Designing a minibinder against a Bacteroidota prolyl isomerase

A tryptophan stands midway along a long helix in our target, a peptidyl-prolyl cis-trans isomerase from Bacteroidota, with a methionine one turn before it and a run of charged residues after it. The starting binder is a 63-residue protein whose two helices lie against this stretch. Every structure here is a computer model of the two proteins together, and every binding outcome is a prediction drawn from those models.

The target sequence: MRELLKISSFLLLSFLLLSCGEEEKKPRTRPYTTEEVKEASKQMGQWDSQRQKDEIEMYIKNHGWEMKETGTGLYYMYMKNGAGEAAKDHDQVFVSYKVFLLSGTLCYSSETDGPRVVRIGSDYVESGLHEALKMMKVGDQLRVILPSHLAHGLTGDDDKIPPRSSVLYEIELLEKK

The starting binder: MSPEEKKAQVAKLMNLLKMAKQLAKEEKELAKKYGPSKKNKKKSKEYKQMIKEIEQMIKSLSQ

The binder's first helix sets L13, L16, M19, A20 and L23 against a strip of the target running through V37, S41, M44 and D48. Its second helix meets the target's W47 and D54. Each mutant is made from the current lead and compared with it, beginning with the starting design. Substitutions always refer to the binder.

What does K12F/Q22A/E26Q do? It is predicted to impair binding severely, and the model cannot place the binder with confidence. Binder K12 and Q22 only graze the target, but E26 forms salt bridges with the target's R51 and R164. Glutamine has a similar shape without the charge, so losing that attraction is a plausible cause.

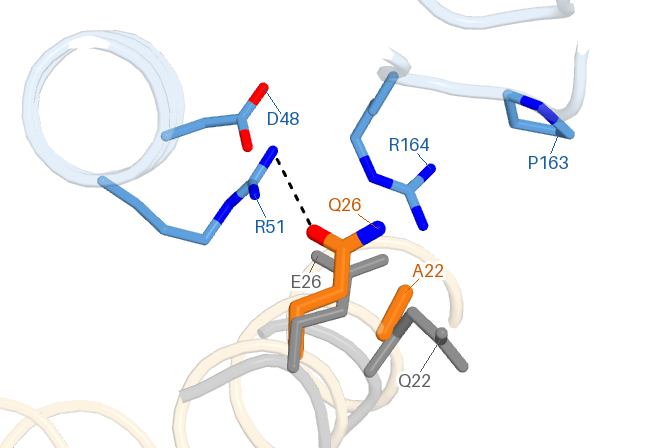
E26Q and Q22A near target D48, R51 and R164, with old side chains in gray, new ones in orange and target residues in blue. In every panel, a dashed line is a polar contact in that particular model; some don't hold up in repeat predictions, and the text doesn't count them.

How does A20F/K39Y fare? Predicted binding is far weaker, with no reliable pose. The binder's small A20 sits against target M44, where a phenyl ring may not fit. Tyrosine also cannot replace the salt bridge from binder K39 to target D54.

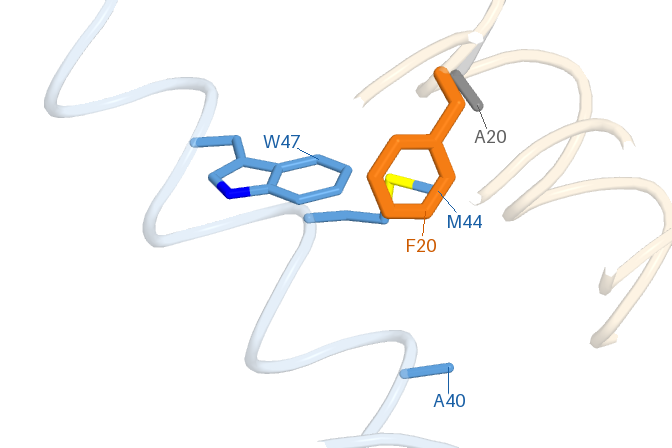
A20F, overlaid on the lead's pose, with target A40, M44 and W47.

What about L23A/K45R/M57F? This mutant is predicted to impair binding sharply, and its placement is uncertain. Binder L23 rests on target M44 and D48, and alanine would cover much less of them. Binder K45 has no steady partner, while M57 lies against target Y32, where a rigid ring might fit differently.

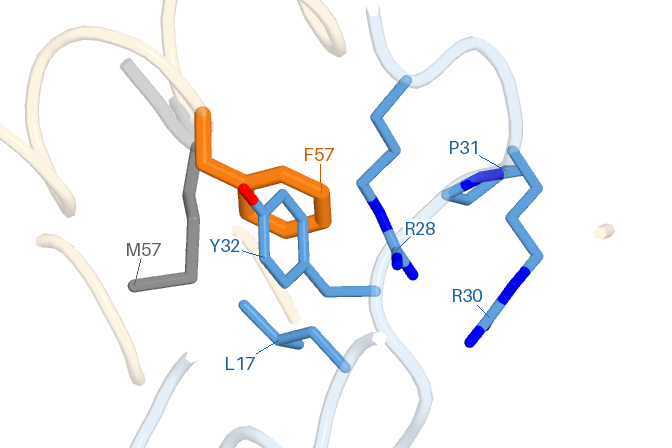
M57F, superimposed on the lead's pose, near target R30, P31 and Y32.

Where does M19I/A20L/K39E lead? To a large predicted loss of binding and no trustworthy complex. Binder M19 and A20 both touch target M44, and the branched replacements may crowd it. K39E, meanwhile, puts a negative charge where lysine pairs with the target's negative D54.

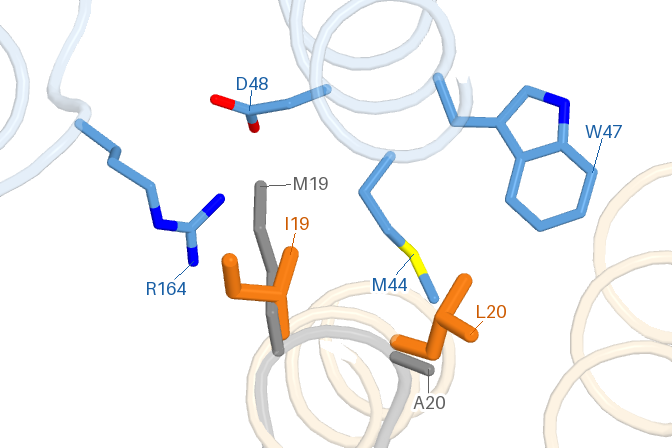
M19I and A20L, overlaid on the lead's pose, with target M44, W47, D48 and R164.

What happens with A20V/S60V? Binding is predicted to suffer badly, and the model settles on no clear arrangement. Binder S60 only brushes target R28 and R30, so suspicion falls on A20. Even valine may be too bulky beside target M44, although position 20 is never changed alone.

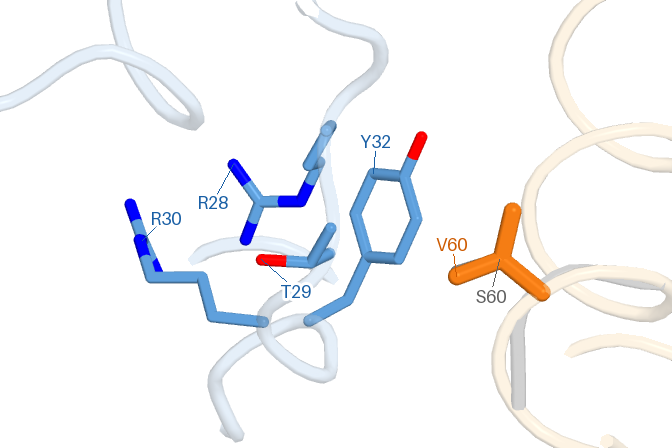
S60V, laid over the lead's pose, near target R28, R30 and Y32.

And L23I/M57Q? The pair is predicted to impair binding greatly, leaving the pose unresolved. Isoleucine branches closer to the backbone than leucine and may not reproduce the fit against target M44 and D48. Glutamine gives target Y32 a more polar neighbor than methionine does.

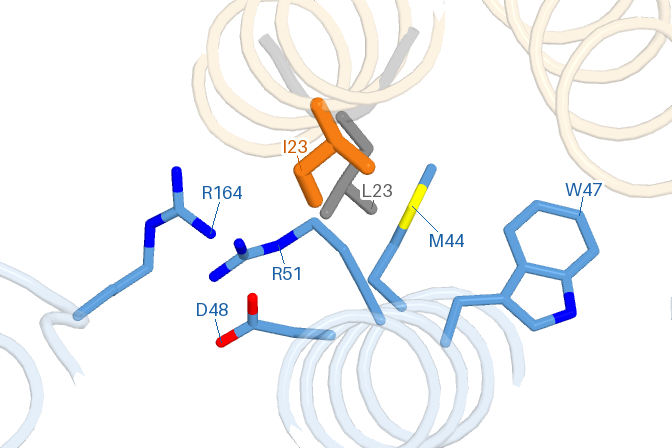
L23I, overlaid on the lead's pose, with target M44, D48 and R51.

What is the effect of K12Q/E26Y/K39L? Predicted binding falls steeply, with no dependable placement. The lightly engaged binder K12 seems the least likely cause. The other substitutions neutralize the binder's partners for target R51, R164 and D54, probably loosening the charged end of the site.

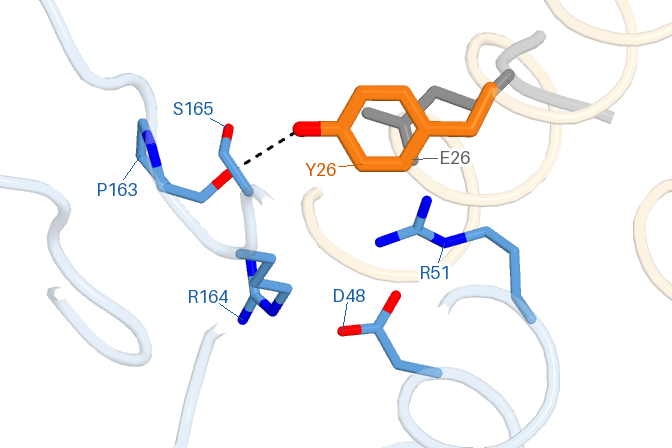
E26Y beside target D48, R51 and R164.

How does K12V/E53I compare? It is predicted to improve binding and becomes the current lead. Binder V12 packs against target V37, which lysine barely reaches. Binder position 53 shifts from target L13 to target L16, both in a hydrophobic segment near the target's N terminus, while binder L61 loses its contact with target P31. Better nonpolar packing could explain the gain, but either substitution may be responsible.

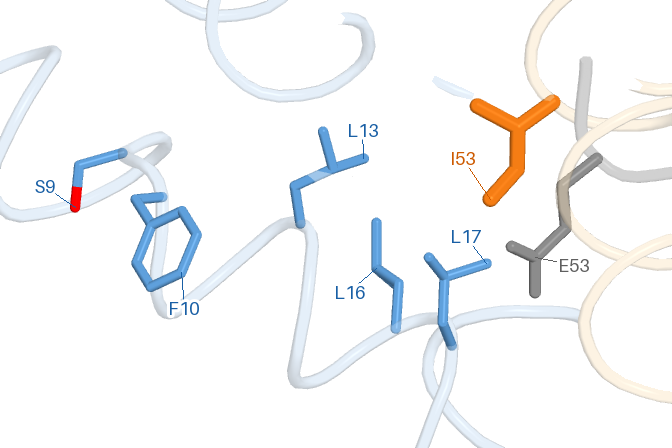
E53I near target L13, L16 and L17.

What does L30E/Y47K/M50Q do to this lead? It is predicted to impair binding heavily, and no convincing pose emerges. Binder Y47 and M50 both lie against target W47, whose broad ring suits nonpolar neighbors better than charged or polar ones. L30E also places an acid where leucine touches the target's acidic E55.

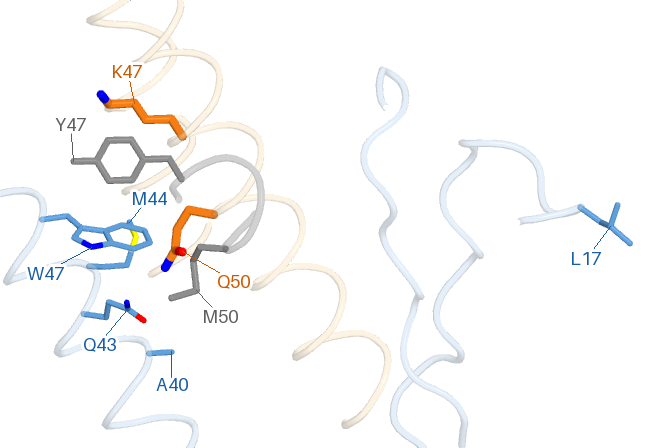
M50Q and Y47K with target A40, M44 and W47.

What comes of E26I/Y34L/K39E? A large drop in predicted binding, without a credible complex. The binder gives up the charge facing target R51 and R164 and reverses the one facing D54. It also loses the Y34 ring that lies across target M58, Y59 and N62. Any of these could hurt.

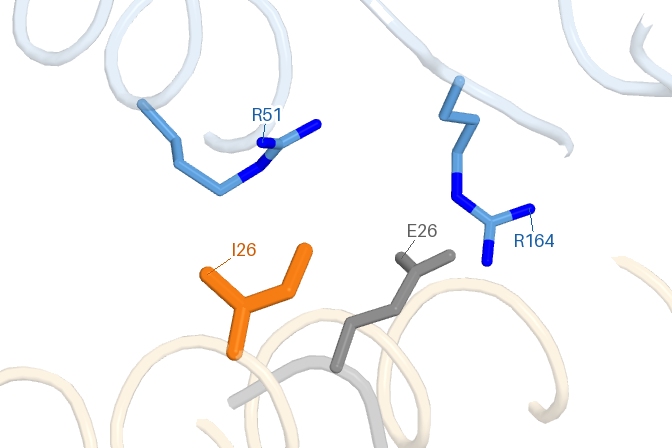
E26I next to target R51 and R164.

How about L16E/K45E/Q49E? These are predicted to impair binding severely, and the binder's position becomes uncertain. Binder K45 and Q49 have little to do with the target, but binder L16 nestles against target S41 and M44. Burying a carboxylate there would probably be costly.

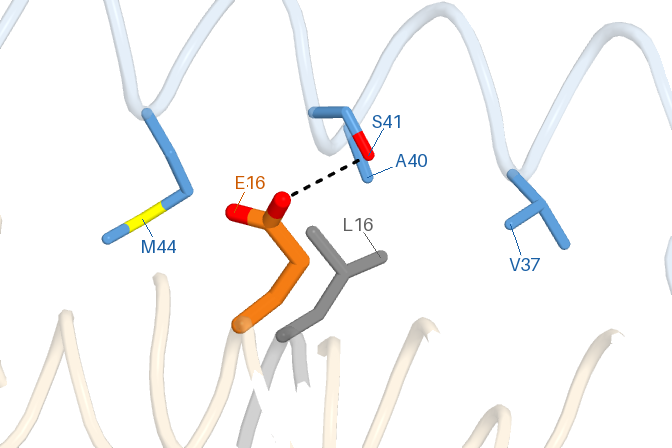
L16E among target V37, A40, S41 and M44.

What does Q9L/M19L/Q56E change? It is predicted to improve binding, so it takes over as the current lead. Binder L9 touches target T34 as well as V37, extending the nonpolar strip. Binder L19 keeps target M44 and trades D48 for R164. Binder E56 retains glutamine's hydrogen bond to target Y32 and now packs against it too, and binder L16 picks up target A40. The gain may come from these snugger fits together.

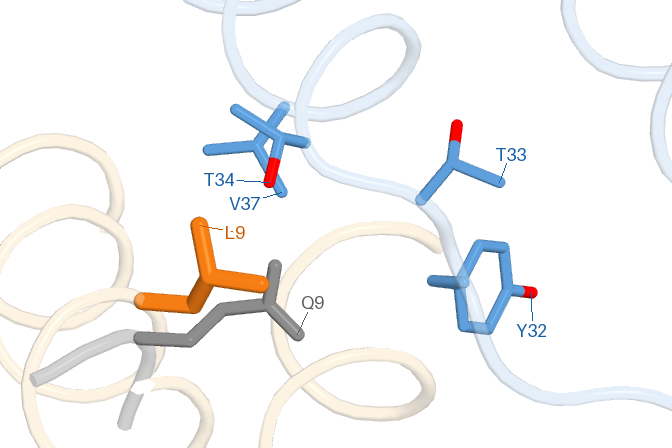
Q9L with target Y32, T34 and V37.

What happens with K18E/S44N/I53K? Binding is predicted to improve, and this mutant is the new lead. The contacts do not explain why: binder positions 18 and 44 have no steady target partner before or after, and K53 gives up isoleucine's contact with target L16. That contact is evidently dispensable in this setting.

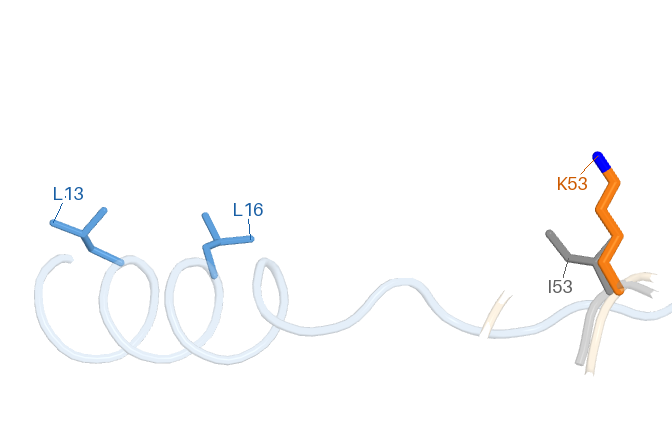
I53K near target L13 and L16.

How does L23R/Y34L/K43R perform? It is predicted to impair binding. Binder R23 still touches target M44 and gains a salt bridge to D48, but brings its positive charge close to R51 and R164. Binder Q22 loses a hydrogen bond to target R164, and L34 fails to keep tyrosine's contacts with target M58 and N62. Binder R43 preserves the salt bridge to target D54, so charge repulsion and the missing ring are likelier causes.

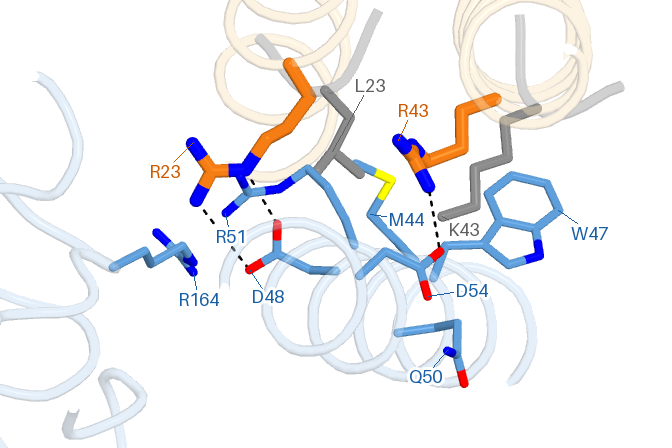
L23R and K43R with target M44, D48, R51, D54 and R164.

What about L23N/Y34D/N40A? Predicted binding is much weaker. Binder N23 hydrogen bonds to target D48 and R164 but no longer covers M44, and D34 reaches target M58 but not N62. Binder position 40 stays out of contact, while binder L16 loses target A40 and Q22 loses its bond to target R164. The new hydrogen bonds apparently do not make up for these losses.

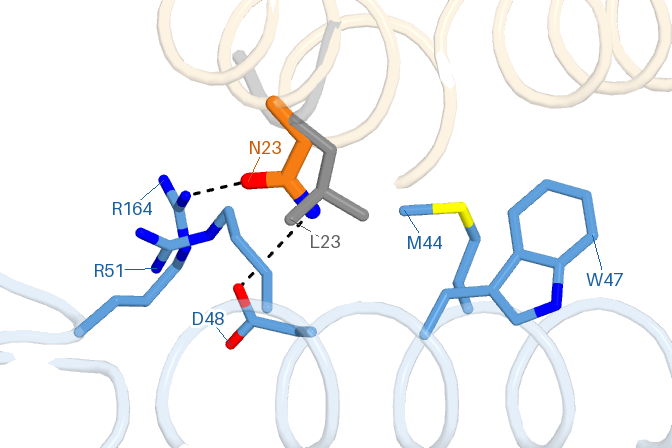
L23N beside target M44, D48 and R164.

Where does L19A/L30E/E46P leave things? It is predicted to impair binding drastically, with no well-defined pose. Alanine would withdraw most of the side chain touching target M44 and R164, and binder E30 may be repelled by target E55. Proline replaces a residue that leans on target W47 and may also distort the binder's second helix.

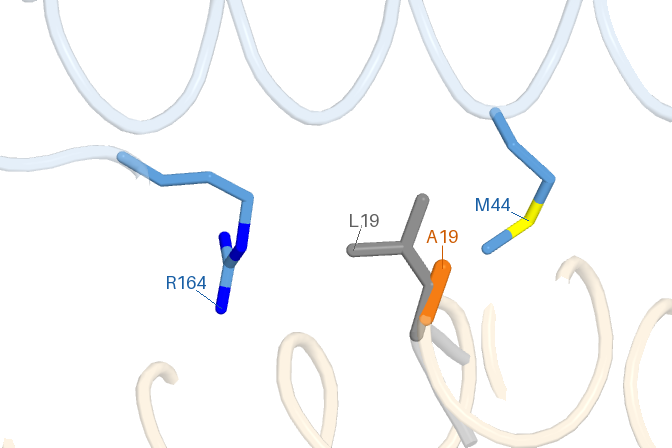
L19A, superimposed on the lead's pose, with target M44 and R164.

What is the result of Y47F/M50Q/L61Y? The mutant is predicted to impair binding, despite new contacts. Binder F47 still meets target W47, as does Q50, which swaps target Q43 for M44. Binder Y61 packs on target P31 and Y32 and hydrogen bonds to the Y32 backbone. The contacts offer no clear explanation, though a polar glutamine beside target M44 and W47 may carry a cost.

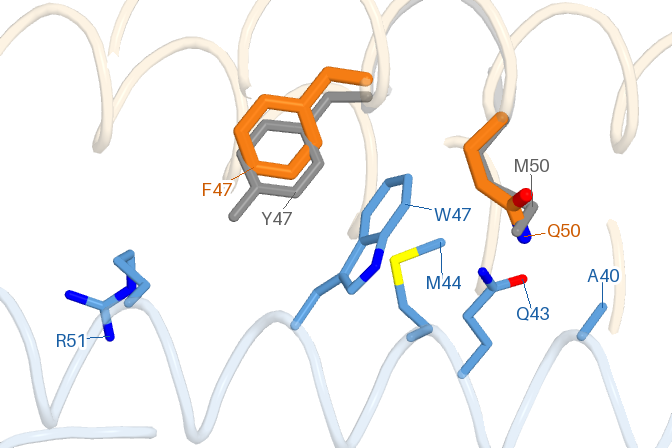
M50Q and Y47F with target Q43, M44 and W47.

How does K33S/N40D/K43T fare? A large loss of binding is predicted. Binder S33 drops lysine's hydrogen bond to the backbone of target L102, T43 drops the salt bridge to target D54, and position 40 still makes no steady contact. The short side chains probably cannot span the gaps that the lysines bridge.

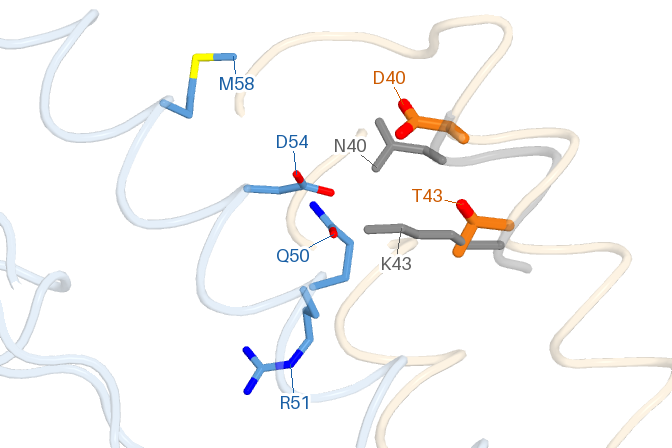
K43T and N40D near target R51, D54 and M58.

The best design is therefore the lead reached with K18E/S44N/I53K. Relative to the start it carries Q9L/K12V/K18E/M19L/S44N/E53K/Q56E, and it is predicted to bind far better, with a confidently modeled interface.

Its sequence: MSPEEKKALVAVLMNLLELAKQLAKEEKELAKKYGPSKKNKKKNKEYKQMIKKIEEMIKSLSQ

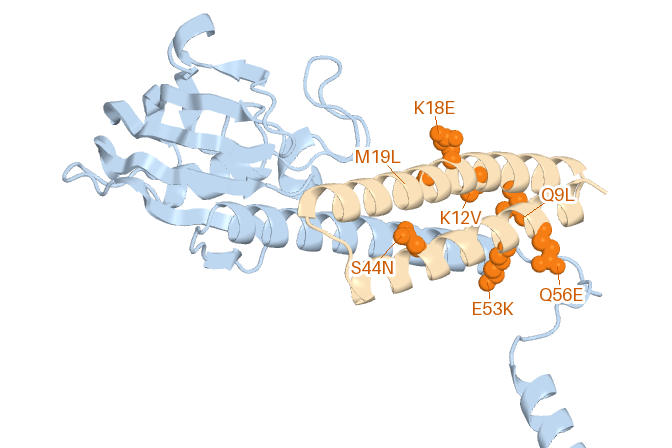
The whole final complex, with the target in pale blue, the binder in pale orange and side chains that differ from the start as orange spheres.

Because the substitutions come in groups, preferences at single positions remain inferences. The predictions favor a nonpolar strip along target T34, V37, A40 and M44, built from binder leucines at 9, 13, 16, 19 and 23, with a small alanine at 20. They favor an aromatic ring at binder position 47 and methionine at 50 against target W47, and tyrosine at 34 over target M58 and N62. At the edge, binder E56, M57 and S60 gather around target Y32.

At the charged end, the predictions favor binder E26 facing target R51 and R164, long positive side chains at 39 and 43 for target D54, and K33 reaching the backbone of target L102. They disfavor mutants that add bulk at binder position 20, put polar or charged groups at 16, 23 or 50, set an acid at 30 beside target E55, or give up the salt bridges to R51, R164 and D54.